Substitutions in a minibinder against a Cellulomonas polyketide cyclase

An arginine in a loop of the target, a polyketide cyclase from Cellulomonas, offers a binder both a long, charged side chain and a backbone available for hydrogen bonding. A lysine and another arginine follow it on a strand, and the site also takes in proline-containing loops and a largely hydrophobic helical surface. The binder is a 78-residue minibinder.

Target sequence: MTTAIDTTTTIAAPPDAVWAALTDWSLASRWMPGVTAMSGPVSPGAVVTFTVRGKDRTAVVDTLDPPRTLALLSRSGPVTALYTYTLTGSAGGTSLHLLADVQVRGPLKVLAPVIRRSIAKEDGIQPERLRAVVEPVSRPAG

Starting binder sequence: DEGDFDYDALDFNKEEKDYFIIFQGIAKELAKKLKKKYGLNEKQYKRAVPLLINAYKVLLQFIPPKEAIDTLKRMVNQ

All structures and binding effects described here are computed, and none is measured. The target's loop arginine is R53, and its basic neighbours are K55 and R57. Target P78, V79, P107 and L108 provide nonpolar surface, as do the helical L111, V114, I115 and I119. Each step makes one substitution in the incumbent, the best binder so far, and is compared with it.

In step 1, the F5->L variant is predicted to bind the target about as tightly as the starting design, which remains the incumbent. The phenylalanine, in a binder loop, rests against target P78, whereas leucine finds no lasting partner. Binder N54 meanwhile comes to lie against target L108, which may offset the loss.

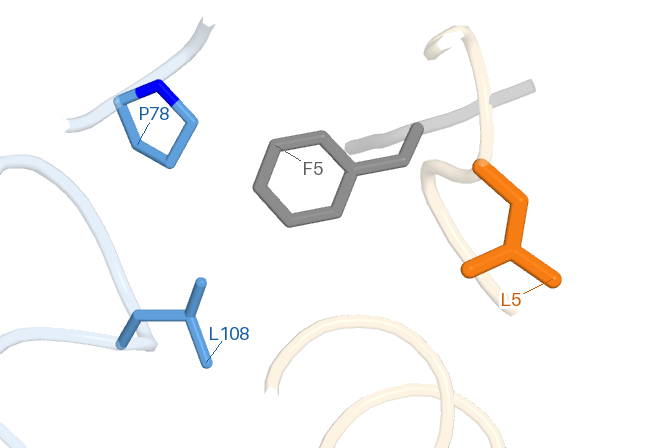
F5->L near target P78 and L108, with the old side chain in gray, the new one in orange and target residues in blue. These views use one predicted model apiece and draw its polar contacts as dashes; some don't hold up in repeat predictions, and the text doesn't count them.

With F62->T in step 2, predicted binding goes down, and F62 is kept. This residue of binder helix 2 lays its ring against target V79 and I119 and makes a backbone hydrogen bond to target R53. The variant cannot be placed reliably on the target, so its contacts are unknown. A small, polar threonine probably cannot cover the hydrophobic surface that the ring does.

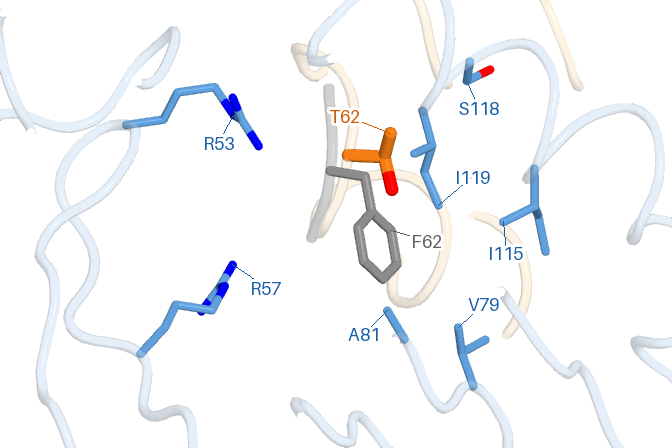
F62->T with surrounding target residues, including R53, V79, I115 and I119.

The modelled interface after D11->Q, step 3, is plausibly more stable, and this variant becomes the incumbent. The aspartate, in a binder loop, has a backbone hydrogen bond to target K55, while glutamine only grazes that lysine. New contacts appear elsewhere: binder Y7 meets target L108, and binder L60 forms a backbone hydrogen bond to target K55. The benefit may therefore come indirectly, from a change in how the binder sits.

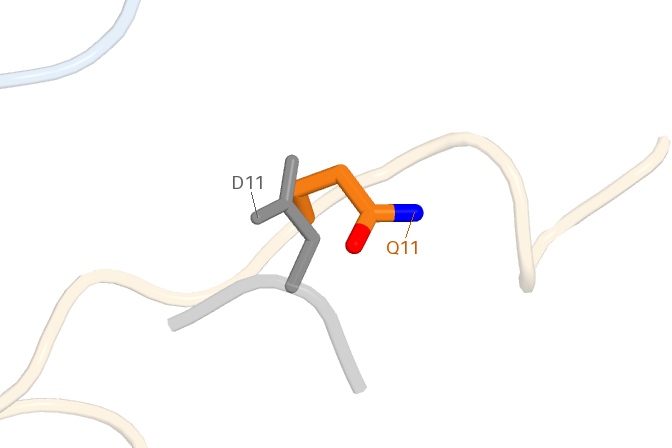
D11->Q, with no target residue near enough to be drawn.

In step 4, the V58->R variant is predicted to be a far worse binder than the incumbent and is dropped. V58, in binder helix 2, sits against target P78 and L108. No dependable arrangement of the complex emerges with arginine, whose long, charged side chain is likely to be both crowded and poorly solvated between these nonpolar residues.

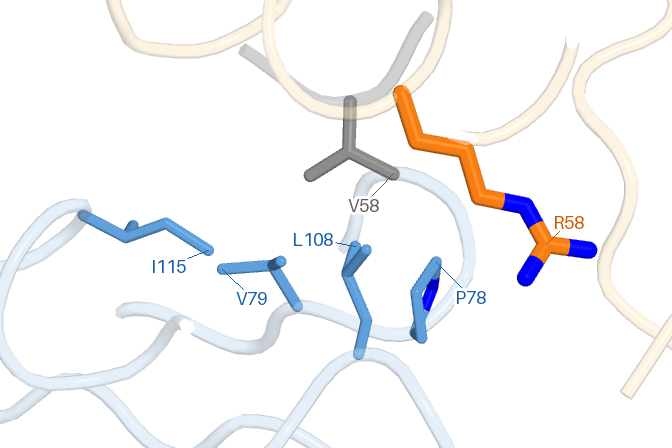
V58->R with target P78, V79, L108 and I115.

The predicted affinity conferred by I63->M in step 5 far exceeds that of the incumbent, and the substitution is carried forward. In the loop after binder helix 2, isoleucine leans on target S118, whereas methionine lightly brushes target R53, V114 and S118. Binder V58 and L59 both gain contact with target L111, and binder L10 reaches target S76. Replacing a rigid, beta-branched side chain with a flexible one may let the neighbouring helix settle closer, since methionine's own light contacts hardly explain so large an effect.

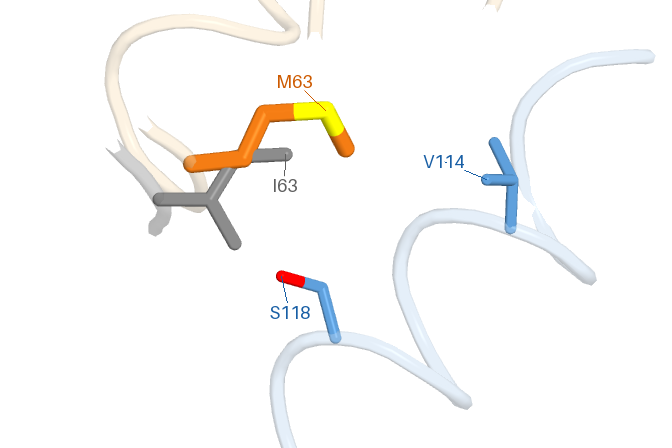
I63->M with target V114 and S118.

For predicted binding, M75->I in step 6 is roughly neutral, and the incumbent stands. The methionine, in binder helix 3, lies across target V110 and L111. The shorter isoleucine only just reaches L111, and binder V58 loses its contact with that target residue. This part of the interface seems to tolerate somewhat looser hydrophobic packing.

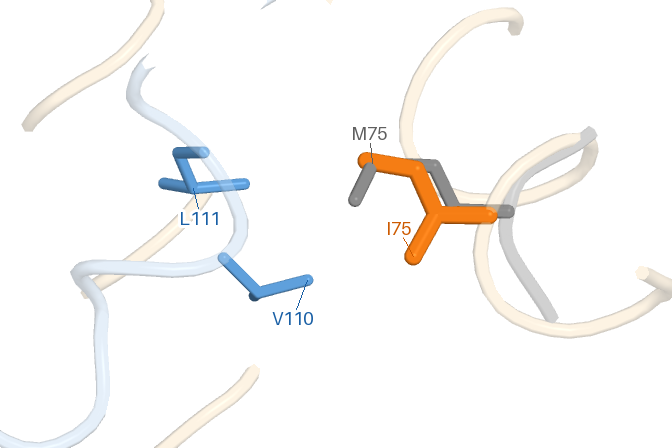
M75->I with target V110 and L111.

In step 7, the complex with the L59->P variant is predicted to be far less tight, so leucine stays. L59, in binder helix 2, contacts target L111 and I115, and proline keeps only L111. Binder L51 also leaves target P107 and L108, and binder V58 leaves target L111, although binder Q11 gains a hydrogen bond to the backbone of target D56. Proline lacks the amide hydrogen that a helix uses, and losses spread along helix 2 suggest that the helix is distorted or displaced.

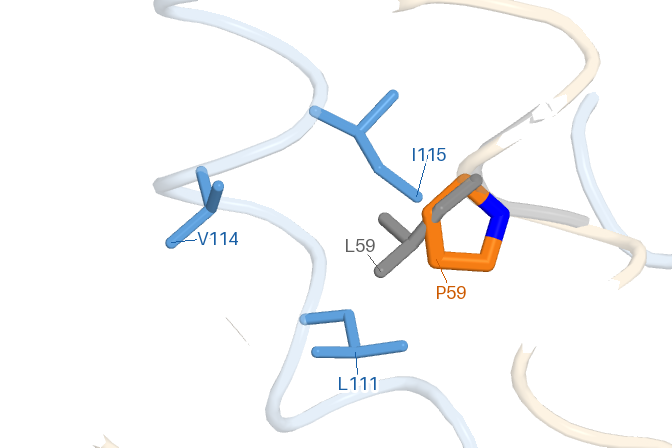
L59->P with target L111, V114 and I115.

With Q11->E in step 8, computed binding stays about where it is, and glutamine is retained. In the incumbent, Q11 now rests against target K55, which glutamate merely skims. The added negative charge yields no salt bridge, a reminder that opposite charges need not pair just because they are near each other.

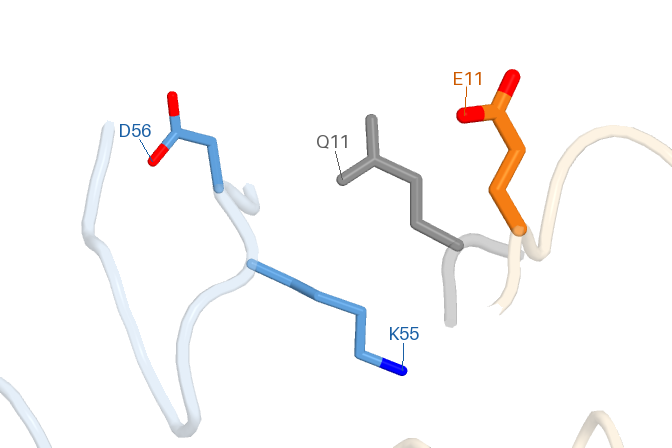
Q11->E with target K55 and D56.

After Q11->H, step 9, the modelled interface is plausibly as stable as before, and the incumbent is unchanged. Histidine exchanges glutamine's packing against target K55 for a backbone hydrogen bond to it. Binder L60 loses its own backbone bond to that lysine, and binder L10 parts from target S76, so gains and losses may roughly cancel.

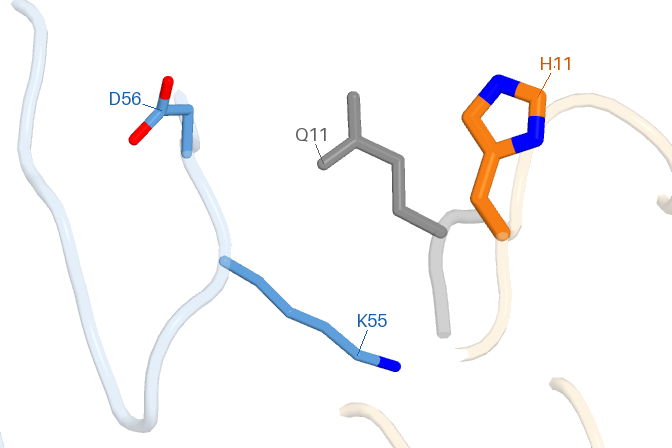
Q11->H with target K55 and D56.

In step 10, the Q11->R variant is expected to be about as good a binder as the incumbent and is not adopted. Like histidine, arginine makes a backbone hydrogen bond to target K55, with the same losses at binder L10 and L60. Since glutamine, glutamate, histidine and arginine fare alike, charge seems unimportant here. The poorer showing of aspartate may instead reflect how its short side chain shapes the loop.

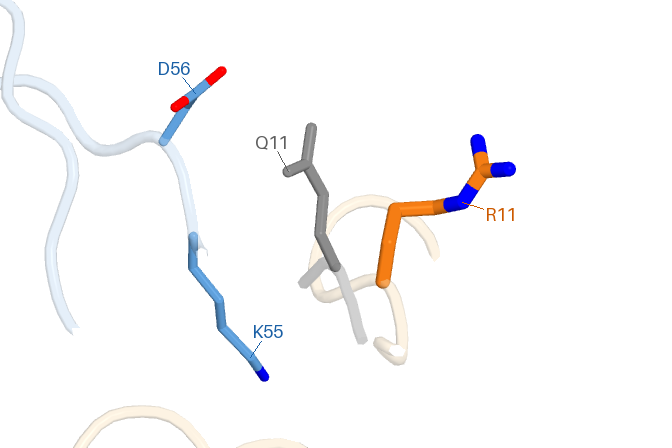
Q11->R with target K55 and D56.

The predicted affinity with L60->W, step 11, trails that of the incumbent, and the variant is set aside. This position in binder helix 2 keeps its backbone hydrogen bond to target K55, and binder F62 even gains contact with target S76. The contacts do not explain the decline, though the bulky indole may be hard to accommodate.

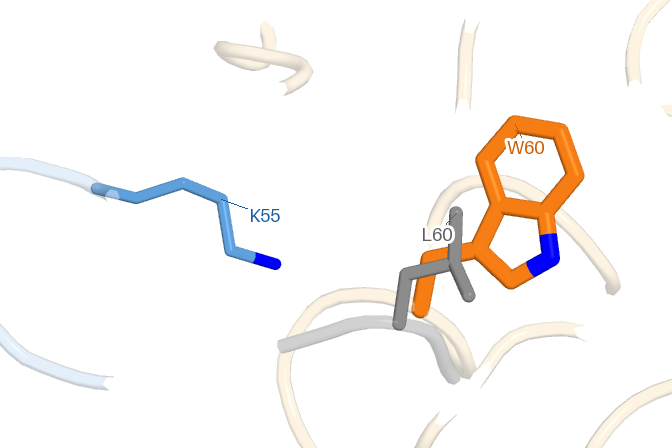
L60->W with target K55.

For computed binding, Q61->E in step 12 is about neutral, so Q61 remains. This residue of binder helix 2 makes backbone hydrogen bonds to target R53 and R57 and lies against target S76. Glutamate preserves these, packs against target R57 and forms salt bridges with target K55 and R57, while a backbone bond to K55 passes from binder L60 to binder Q11. The salt bridges may do little more than repay the cost of removing water from the charges.

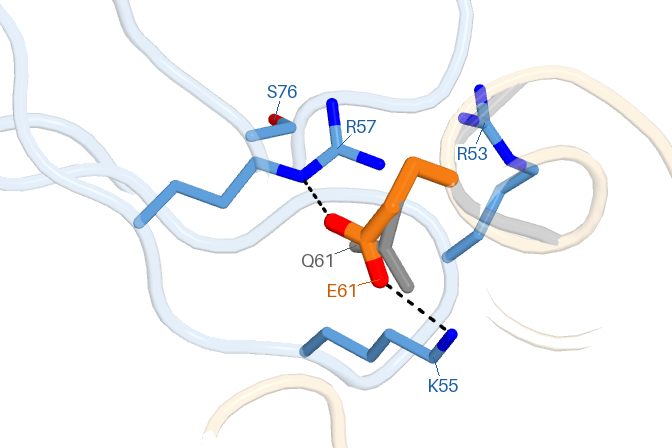
Q61->E with target R53, K55, R57 and S76.

In step 13, the G3->E variant is modelled as binding about as tightly as the incumbent and is not kept. Glycine, in the binder's N-terminal loop, has no persistent contact with the target, while glutamate lies against target R105 without forming a salt bridge. A contact so near the chain end may be too mobile to add much.

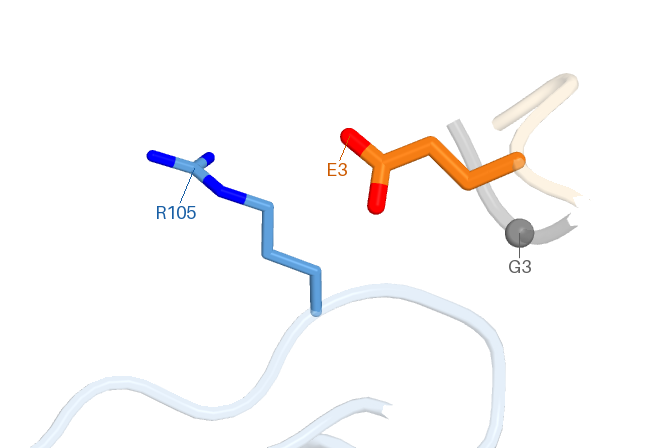
G3->E with target R105.

With K32->E in step 14, predicted binding holds roughly steady, and the incumbent stays. Neither side chain at this position in binder helix 1 engages the target consistently, which probably explains why reversing the charge matters so little.

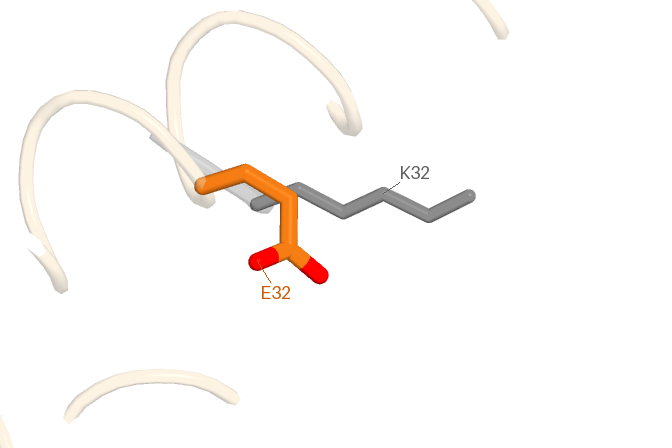
K32->E, with no target residue close enough to show.

The computed interface after V49->E, step 15, is plausibly about as stable as the incumbent's, and valine is retained. This position in binder helix 2 has no regular target partner before or after. Binder Q11 gains a hydrogen bond to the backbone of target D56, without evident benefit.

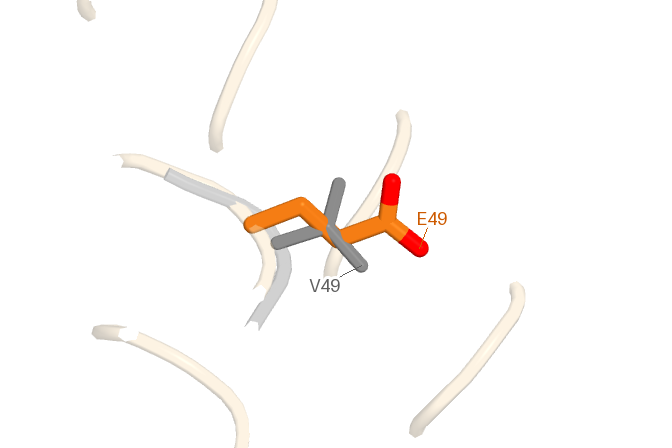
V49->E, with no target residue within drawing distance.

In step 16, the Q61->S variant is predicted to bind about as well as the incumbent and does not replace it. Serine keeps the backbone hydrogen bond to target R53, loses the one to target R57, and hydrogen bonds to target S76 where glutamine packs against it. The bond to R53 is common to glutamine, glutamate and serine, suggesting that backbone placement matters more here than the choice of polar side chain.

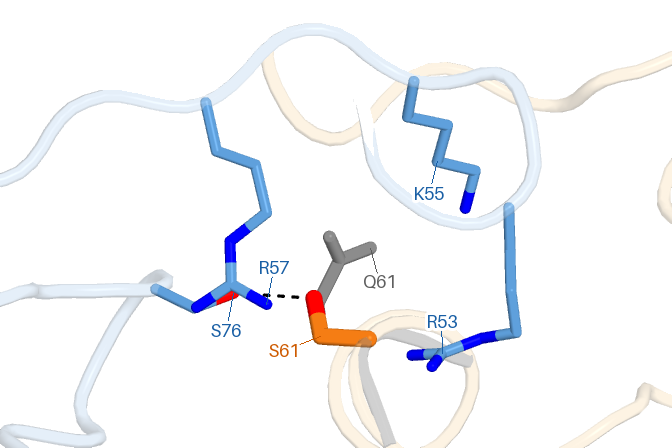
Q61->S with target R53, K55, R57 and S76.

The expected affinity with N13->M, step 17, falls far short of the incumbent's, and asparagine is kept. N13, in the loop before binder helix 1, hydrogen bonds to the backbone of target R53. Methionine has no equivalent polar group and makes no stable contact, and binder F5 also comes away from target G77, P78 and R105. The asparagine may thus anchor much of the binder's N-terminal loop.

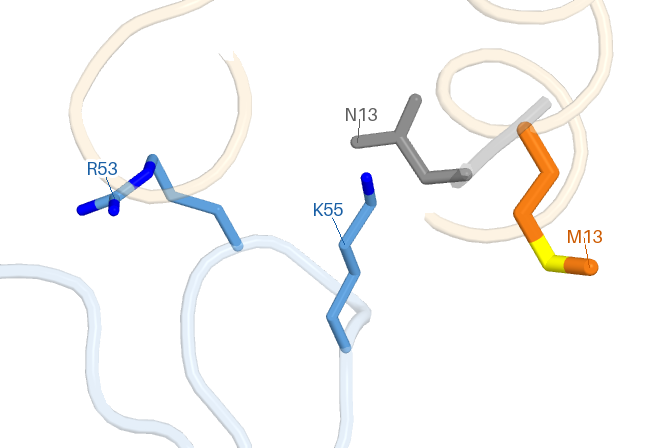
N13->M with target R53 and K55.

For predicted binding, L60->V in step 18 is beneficial, and the variant becomes the incumbent. The backbone hydrogen bond to target K55 persists. Binder Q61 gains a hydrogen bond to that lysine, binder Q11 gains one to the backbone of target D56, and binder F62 meets target S76. In exchange, binder V58 loses contact with target L111, and F62 loses a backbone bond to target S118. Valine, leucine and tryptophan rank from smallest to largest, so a compact side chain may let its neighbours seat better.

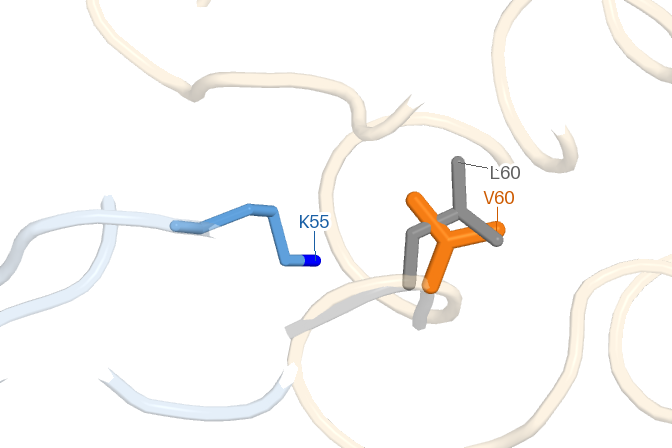
L60->V with target K55.

In step 19, the complex with the F5->E variant is predicted to be about as tight as the incumbent's, and F5 stays. The ring's contacts with target G77, P78 and R105 disappear, and glutamate establishes none of its own. The adjacent binder D6, however, moves against target G77 and forms salt bridges with target R75 and R105, which may compensate.

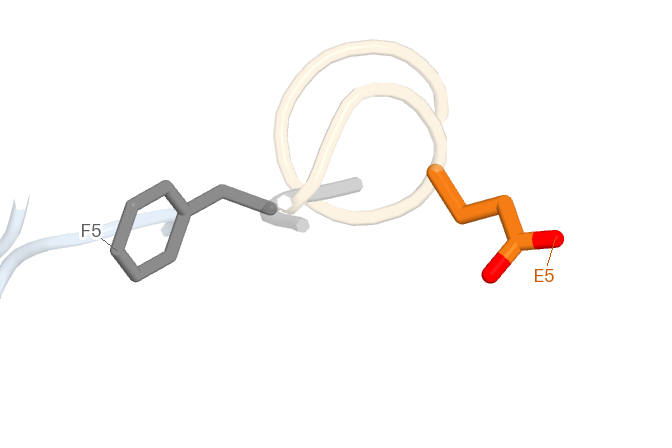
F5->E, with the old binder laid onto the new pose and no target residue near enough to be drawn.

The best design of the series carries D11->Q/L60->V/I63->M. It is predicted to bind far better than the starting design, and its interface is modelled with confidence.

Final binder sequence: DEGDFDYDALQFNKEEKDYFIIFQGIAKELAKKLKKKYGLNEKQYKRAVPLLINAYKVLVQFMPPKEAIDTLKRMVNQ

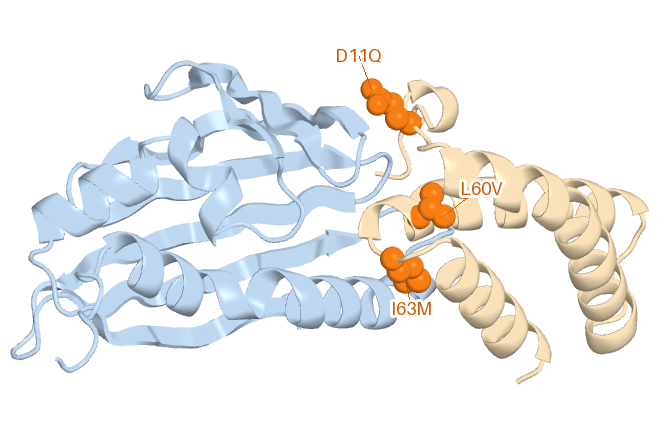
The whole final complex, with the target in pale blue, the binder in pale orange and the side chains that differ from the start as orange spheres.

Against this target, the predictions favor an intact binder helix 2 with a hydrophobic face. Binder V58 lies against target P78 and L108, binder L59 against target L111 and I115, and the large ring of binder F62 against target S76, V79, I115 and I119. They also favor a flexible methionine at binder position 63, a compact valine at 60, and an asparagine at 13 to hydrogen bond to the backbone of target R53. Binder Y7, L10, E16, L51 and T71 also contact the target, but their importance is untested.

The predictions tolerate several polar side chains at binder positions 11 and 61, along with the substitutions tried at 3, 5, 32, 49 and 75, and they give no clear reward for adding acidic residues near the target's basic ones. The choices they disfavor most are arginine at 58, proline at 59 and methionine at 13, followed by threonine at 62, tryptophan at 60 and aspartate at 11. At 63, isoleucine ranks far below methionine, even though both are hydrophobic and similar in size.